# Minibinder design against a Bipolaris AA1-like domain-containing protein

The starting design was a 76-residue minibinder with no well-defined position on its target, an AA1-like domain-containing protein from Bipolaris. All structures and binding effects described here were computed, and none was measured at the bench.

Target sequence: MHFLTLTTLLATASAVPTLYQRSPVGHAEPILITDYSVRKTNGTIQNVNFHIHGFQARNVSCAAGPILSLPSEAVTCGASNYRFVLSPLNGTDPNQYDLSVYHQTGFASGKYATGTVPTYCVAGGLGPQDLQCNQIRQLGPYKLTLRS

Starting binder sequence: NESIVDRILRVLEEKAREKPDEGEEDVIFAIMGNLTKEEAEELQRKLKEKGISDRVKFIKLVDGKYDLLFRRRPNQ

The predicted pose of the binder on its target:
Amino acid sequence: MHFLTLTTLLATASAVPTLYQRSPVGHAEPILITDYSVRKTNGTIQNVNFHIHGFQARNVSCAAGPILSLPSEAVTCGASNYRFVLSPLNGTDPNQYDLSVYHQTGFASGKYATGTVPTYCVAGGLGPQDLQCNQIRQLGPYKLTLRS
Amino acid sequence: NESIVDRILRVLEEKAREKPDEGEEDVIFAIMGNLTKEEAEELQRKLKEKGISDRVKFIKLVDGKYDLLFRRRPNQ
């Protein structure tokens, strides 16, 4: 029988979840994602666009053209050190995706996070299989916290 | 000058040997090395020789180059 088991029972009421205390100070980068959009035609992503507002720069433009397979290859956002990957979101709306964002902060040093930007899809105008999925503006900018 | 592959390998070996501070979470580092296919293959071979290749996931960029993710501790 474990010594820790007895200690755990005695300390569980006082062991406040220490998520806030375990978060690395100085290793976190909160970013905001704005203007996220995906255009789909016949089930194929034709483009994805968004902006990142982070420690390196504000309003960093991220875009990719046709994405033929998911998870996508990684895309560099302009001249920045931000990159992204789009992945399928299993077991939910087929028009929602996981977005992974990476930020290289030095040689062999980086941060990343994954999240799902909420979107609403409407007809794109080229028929029922043409969808424009836009970030829901009423929810405000989408926050991700990049961690090392 | 030292090649980019050998620079990355040296850094990864250092990270693999580091002992995390008590309470520090084991983290994944993103290395945006923009490696050619040949460089990524060379790095993979060297990582296998050093016994740390299972901690690395290569990420292919749209231009055919590669970055990688590195997990400081195995099997998490």

Each mutant was made from the best design so far and compared with it. All swaps were in the binder.

Mutant 1. Gly33 to Val changed a loop residue with no reliable contacts, since the binder had no settled pose. The swap was predicted to be helpful and was kept. Val33 packed against the target's Ala108, probably giving the loop both a nonpolar contact and a less flexible backbone.

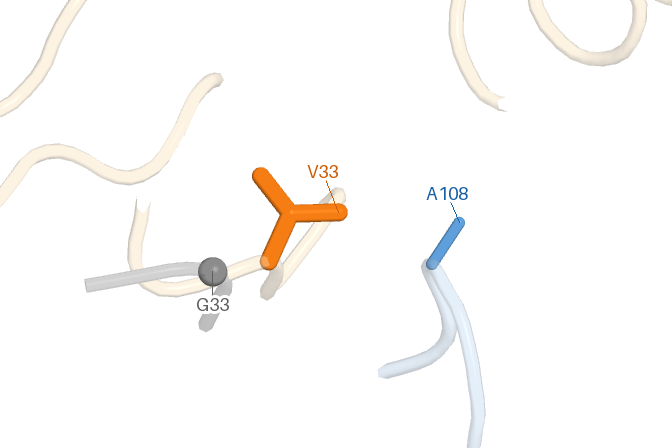
Gly33 to Val beside target Ala108, with the old side chain gray, the new one orange and target residues blue, as in all the close-ups. Throughout, dashed lines are the polar contacts of just the one model drawn; a bond that most other predictions lack is treated as absent in the text.

Mutant 2. Asp26 to Asn was paired with Phe29 to Ile. Asp26, in a loop, had no consistent contact, and Phe29, in the first strand, only grazed the target's Ser148. By the model, this mutant was more likely to bind, and both swaps were carried forward. The pose shifted: Asn26 packed against target Arg147 and hydrogen-bonded to the backbone of Arg147 and Ser148, while Ile29 rested against Ser148. A neutral amide and a compact strand residue may have suited this end of the target chain, though their contributions could not be separated.

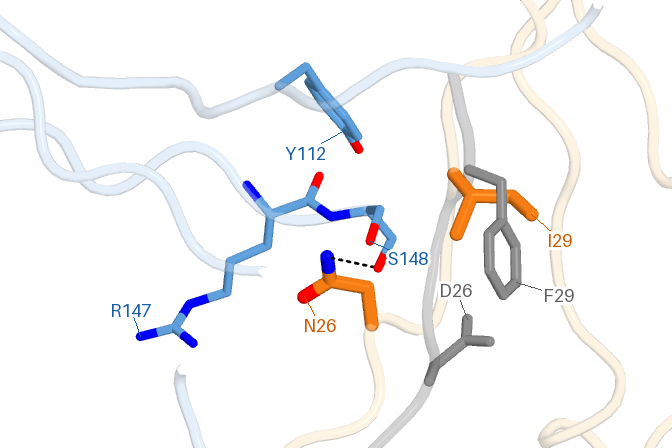
Asp26 to Asn and Phe29 to Ile near target Tyr112, Arg147 and Ser148, with the old binder laid onto the new pose.

Mutant 3. Ile29 to Val came with Ile59 to Thr. Ile29 lay against the target's Ser148, and Ile59, in the second strand, against its Tyr102. The pair was predicted to be harmful and was dropped. Val29 kept its contact, but Thr59 left Tyr102 and only brushed target Ala74 and Val85. Losing nonpolar packing on the aromatic ring was the likelier cause, although neither swap was tried alone.

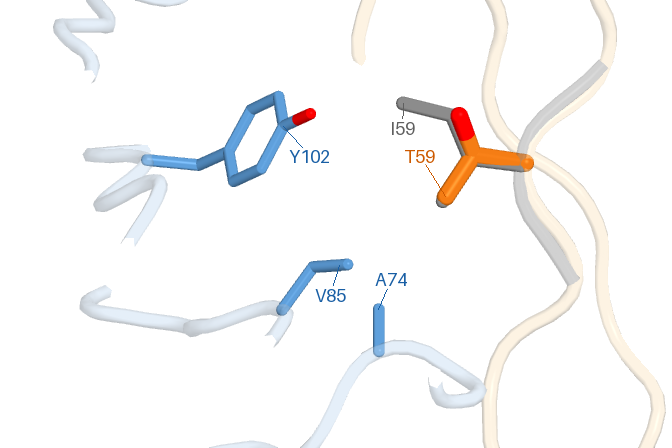
Ile59 to Thr with target Ala74, Val85 and Tyr102.

Mutant 4. Asn34 to Ile replaced a loop residue that hydrogen-bonded to the target's Arg83. The model rated the mutant less likely to bind, so Asn34 stayed. Ile34 packed against Arg83, and the binder's Met32 traded contact with target His103 for Ser109. Nonpolar packing apparently made a poor substitute for a polar partner to the arginine.

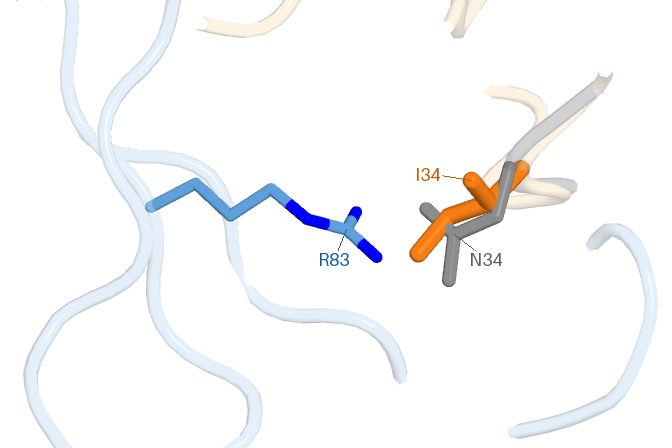
Asn34 to Ile beside target Arg83, with the old binder laid onto the new pose.

Mutant 5. Asp67 to Asn altered a third-strand residue that formed a salt bridge with the target's Arg83. This was predicted to be very harmful and was discarded. The binder no longer had a dependable pose. Asparagine is nearly the same size as aspartate, which pointed to the negative charge as the feature that mattered.

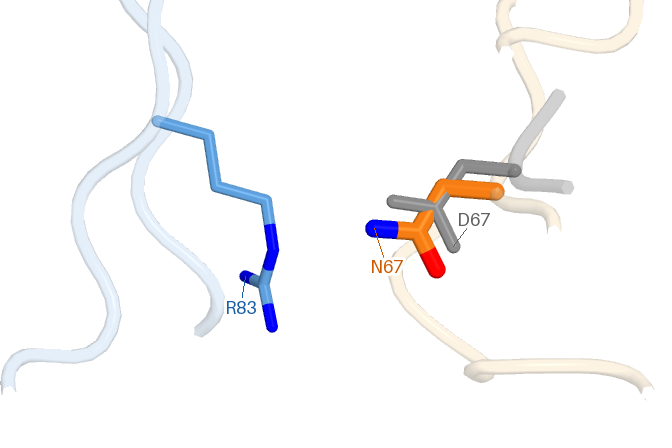
Asp67 to Asn beside target Arg83.

Mutant 6. Ile31 to Ser changed a first-strand residue that packed against the target's Ala108. By the model, the mutant was far less likely to bind, and it was set aside. Its placement became uncertain. A small polar serine probably could not supply the nonpolar bulk that covered Ala108 and may also have supported the binder's own fold.

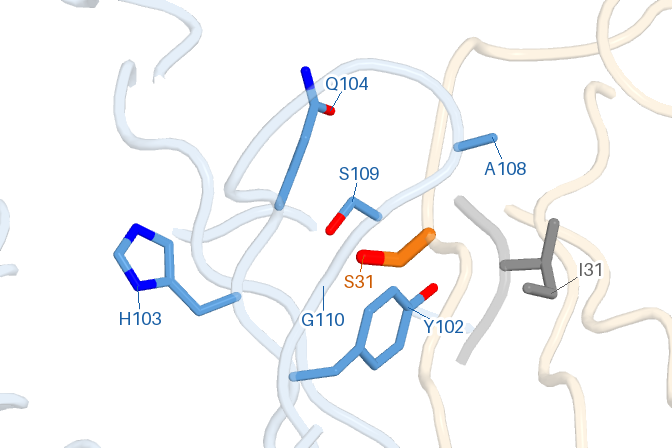
Ile31 to Ser with target Tyr102, His103, Gln104, Ala108, Ser109 and Gly110.

Mutant 7. Ala30 to Glu changed another first-strand residue. Ala30 packed against the target's Tyr102 and Gly110 and shared a backbone hydrogen bond with Gly110. The swap was predicted to be strongly harmful and was rejected. No clear pose remained, probably because a longer, charged side chain did not fit where the two backbones came so close.

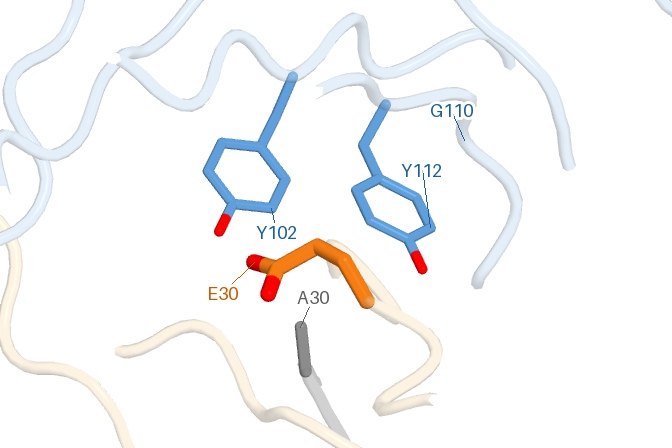
Ala30 to Glu with target Tyr102, Gly110 and Tyr112.

Mutant 8. Met32 to Ser was combined with Leu61 to Tyr. Met32, in a loop, packed against the target's Arg83, Tyr102, His103, Gln104 and Gly110, and its backbone hydrogen-bonded to Gln104 and to the backbone of Ala108. Leu61, in the second strand, lay against target Ala74 and Arg83. The model made this mutant much less likely to bind, and neither swap was kept. The pose was no longer reliable. Serine may have left a cavity, tyrosine may have crowded its neighbors, or both.

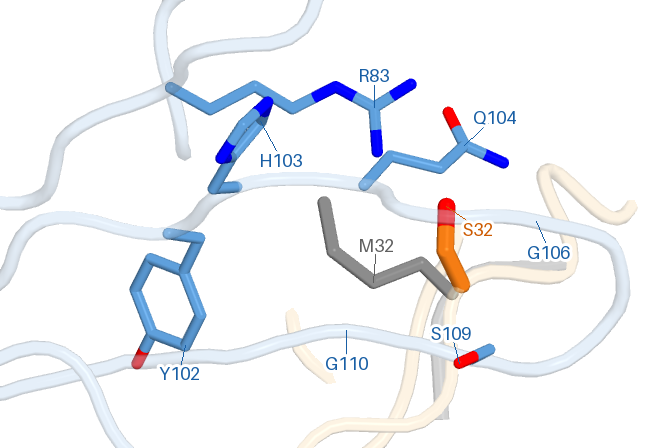
Met32 to Ser with target Arg83, Tyr102, His103, Gln104, Gly106, Ser109 and Gly110, the mutant laid onto the earlier design's pose.

Mutant 9. Ile4 to Gln was made together with Ile31 to Met. Ile4, in the first helix, packed against the target's Phe107, and Ile31 against its Ala108. The combination was predicted to be harmful and was not retained. Gln4 hardly reached Phe107, while Met31 still met Ala108. The binder's Asp67 gained a hydrogen bond to target Tyr102, but Ile29 lost target Ser148, and Met32 lost its backbone bond to Ala108 and its packing on Gly110. Either swap could have loosened the fit.

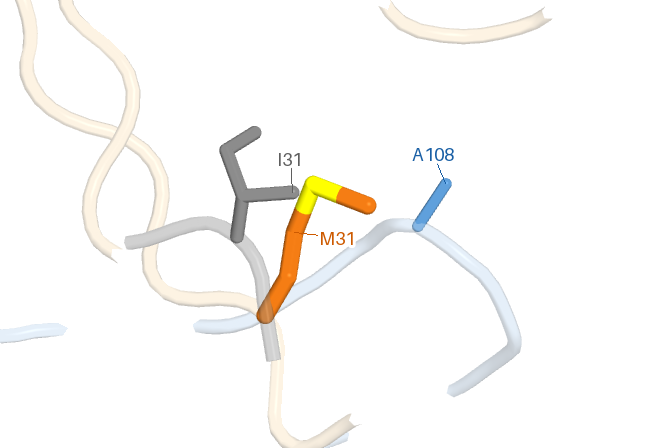
Ile31 to Met beside target Ala108.

Mutant 10. Met32 to Tyr, on its own, changed the residue nestled among the target's Arg83, Tyr102, His103, Gln104 and Gly110. Binding became far less likely, by the model, so methionine stayed. The binder had no settled position. A rigid ring probably could not follow a space that the slender, flexible methionine filled.

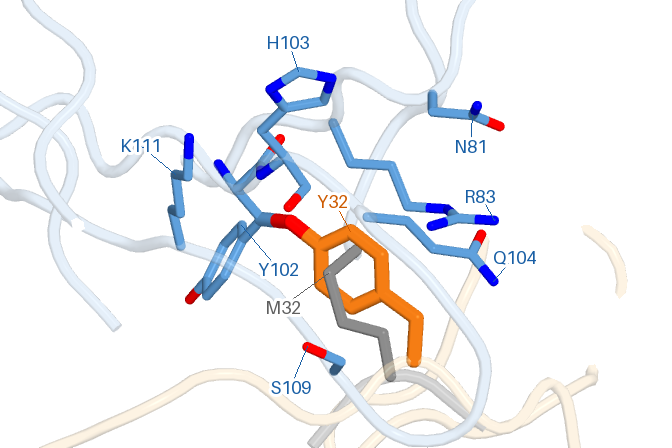
Met32 to Tyr with target Asn81, Arg83, Tyr102, His103, Gln104, Ser109 and Lys111.

Mutant 11. Arg7 to Gly removed a first-helix side chain that lay against the target's Phe107. The swap was predicted to be harmful and was dropped. Gly7 made no lasting contact, although the binder's Ile8 now packed against Phe107. That apparently did not make up for the long arginine side chain, and glycine may also have weakened the helix.

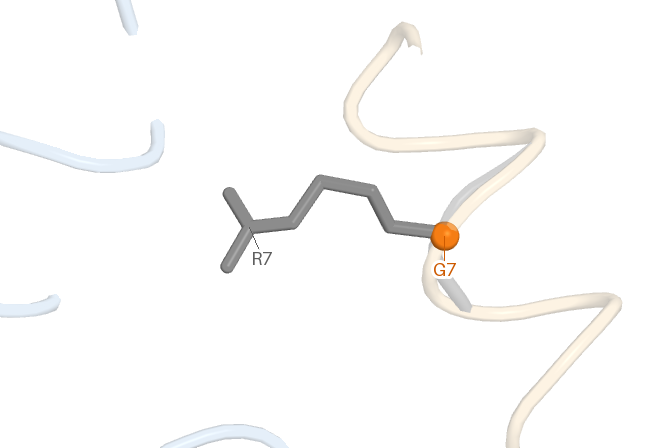
Arg7 to Gly, with the old binder laid onto the new pose and no target residue near enough to draw.

Mutant 12. Ala30 to Tyr put an aromatic ring in place of the methyl group that touched the target's Tyr102 and Gly110. The mutant was much less likely to bind, by the model, and was discarded. As with glutamate, the pose became uncertain. Tyrosine is uncharged, so size looked like the shared problem.

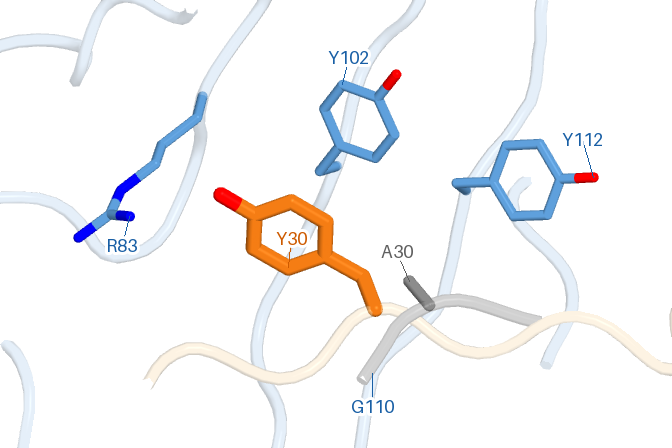
Ala30 to Tyr with target Arg83, Tyr102, Gly110 and Tyr112.

Mutant 13. Val62 to Tyr changed a loop residue that packed against the target's Glu73 and Val75 and shared a backbone hydrogen bond with Ala74. It was predicted to be very harmful and was not kept. The model could not place the binder with confidence, perhaps because the ring prevented close backbone pairing along this edge of the target.

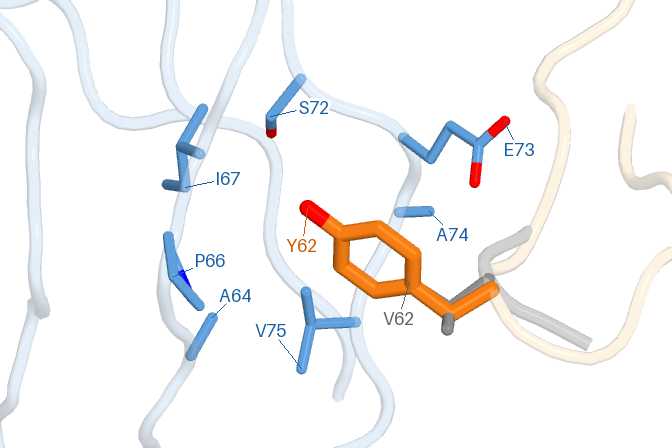
Val62 to Tyr with target Ala64, Pro66, Ile67, Ser72, Glu73, Ala74 and Val75.

Mutant 14. Ala30 to Arg placed a long, positive side chain at the position touching the target's Tyr102 and Gly110. The model again found binding far less likely, and alanine stayed. There was no trustworthy pose. Acidic, aromatic and basic replacements had now fared alike, which suggested a lack of room whatever the charge.

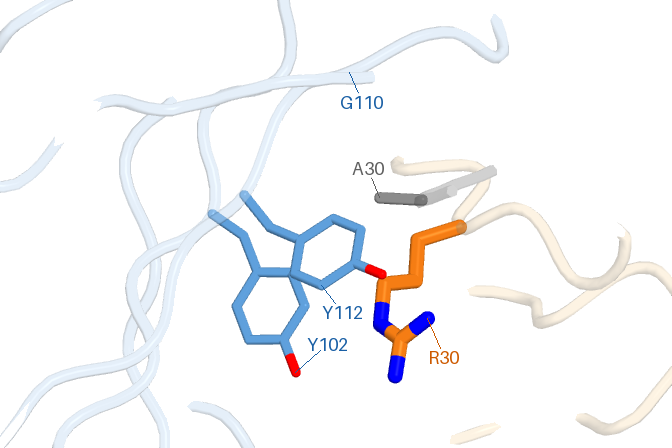
Ala30 to Arg with target Tyr102, Gly110 and Tyr112.

Mutant 15. Ile4 to Phe changed the helix residue resting on the target's Phe107. This swap was predicted to be harmful and was set aside. The pose was uncertain, with no dependable contact between the two rings. Together with the earlier mutant carrying Gln4, this suggested that isoleucine's shape mattered as well as its nonpolar character.

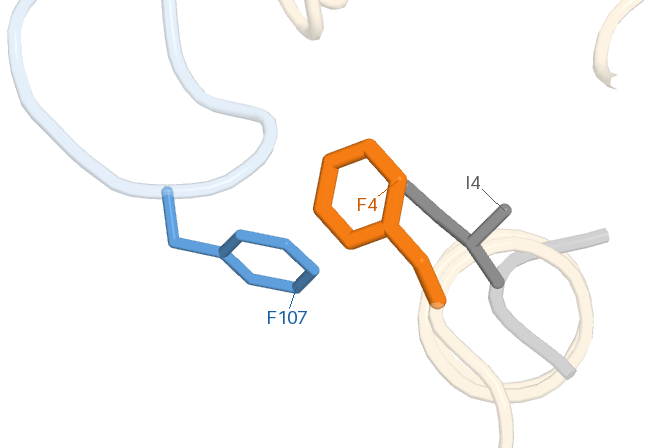
Ile4 to Phe beside target Phe107.

Mutant 16. Arg72 to Pro changed a loop residue near the binder's C-terminus that had no regular contact with the target. By the model, the mutant was far more likely to bind, and it became the best design so far. Pro72 made no steady contact either, but the binder's Ala30 gained packing on target Tyr112, and Val33 on Phe107. The effect was presumably indirect, perhaps through a stiffer chain that helped seat the binding face.

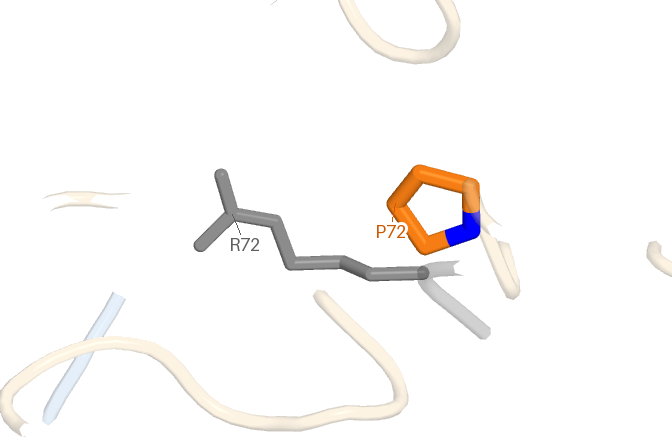
Arg72 to Pro, with no target residue near enough to draw.

Mutant 17. Glu22 to Pro altered another loop residue without a consistent target contact. It was predicted to be strongly harmful and was rejected. Pro22 also stayed off the target, while the binder's Ala30 lost its packing on target Tyr102, and Val33 on Phe107. Proline may have forced an unsuitable shape on the loop leading into the first strand.

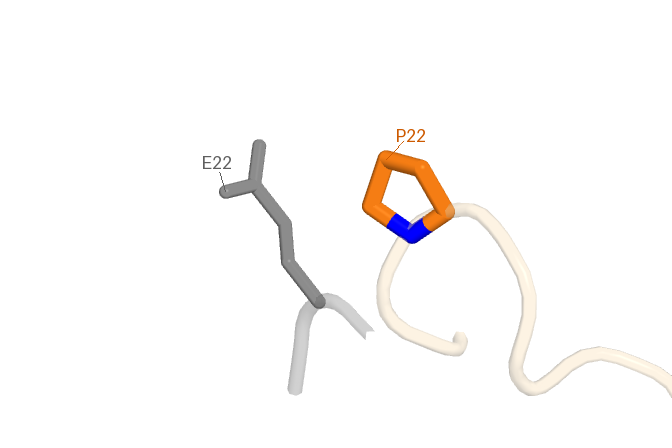
Glu22 to Pro, with the old binder laid onto the new pose and no target residue near enough to draw.

Mutant 18. Val62 to Leu lengthened by one carbon the residue that packed against the target's Glu73 and Val75 and paired with the backbone of Ala74. The model judged this mutant much less likely to bind, so valine stayed. Leu62 kept all the same contacts, which left the drop unexplained. Since tyrosine also fared poorly, the site may have favored valine's compact shape and its taste for an extended backbone.

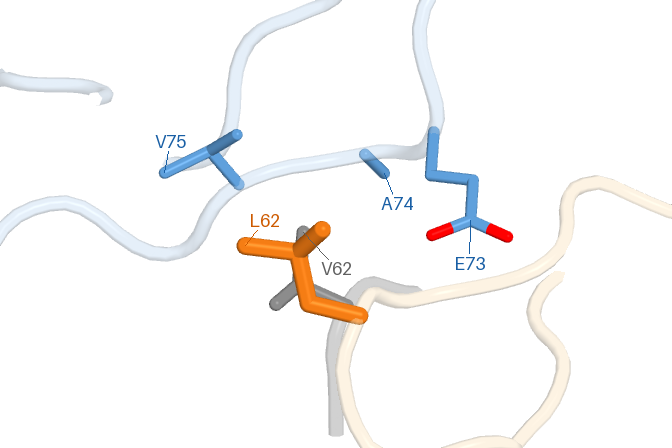
Val62 to Leu with target Glu73, Ala74 and Val75.

Mutant 19. Val27 to Lys changed a loop residue with no stable contact to the target. The swap was predicted to be helpful and was kept. Lys27 hydrogen-bonded to the backbone of target Ser148. The binder's Ala30 lost its packing on target Tyr102, while its backbone bond to Gly110, seen in earlier designs, was regained. Lysine's reach and positive charge probably suited the backbone oxygens at the end of the target chain.

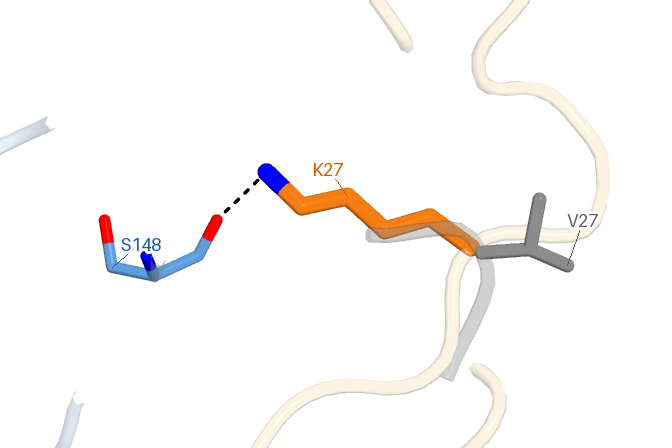
Val27 to Lys beside target Ser148, with the old binder laid onto the new pose.

Mutant 19 was the best design overall, carrying Asp26 to Asn, Val27 to Lys, Phe29 to Ile, Gly33 to Val and Arg72 to Pro. By the model, it was far more likely to bind than the starting design, and its interface was confidently placed.

Final binder sequence: NESIVDRILRVLEEKAREKPDEGEENKIIAIMVNLTKEEAEELQRKLKEKGISDRVKFIKLVDGKYDLLFRPRPNQ

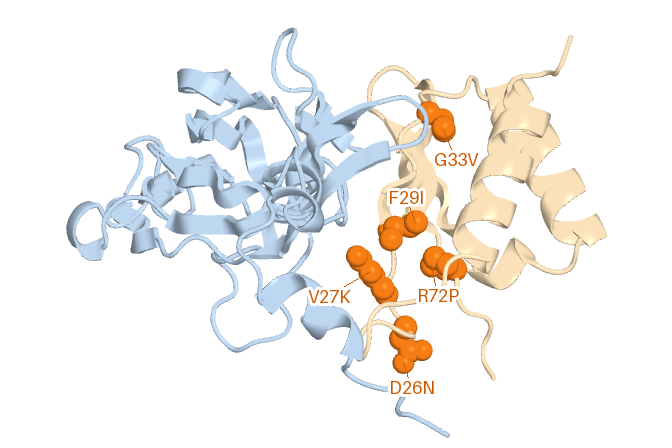
The final complex, with the target pale blue, the binder pale orange and side chains that differ from the start as orange spheres.

The predictions favored a binder that ran its backbone closely along two stretches of the target. Binder Ala30 and Met32 paired with target Gly110 and Ala108, while Lys60 and Val62 paired with Ala74. These sites appeared to need closely fitting side chains: a very small one at 30, a flexible methionine at 32 reaching among target Arg83 and Tyr102 to Gln104, and a compact valine at 62.

Around these stretches, the model favored nonpolar cover for the target's Phe107 and Ala108, supplied by binder Ile4, Val11, Ile31, Val33 and the long side chain of Arg7. Binder Ile59, Leu61 and Leu69 packed against target Tyr102, Ala74 and Tyr112 respectively, though none was tested alone. The preferred polar partners were binder Asp67 for target Arg83, with asparagine favored over isoleucine at 34, and Lys27 for the Ser148 backbone. Binder Lys60 also formed an untested salt bridge with target Glu73.

The predictions argued against enlarging binder positions 30 and 62, placing aromatic rings at 4 or 32, shrinking 7 or 31, and neutralizing Asp67. Away from the interface, they strongly favored proline at 72 and strongly disfavored it at 22, so loop stiffening had to be judged one position at a time.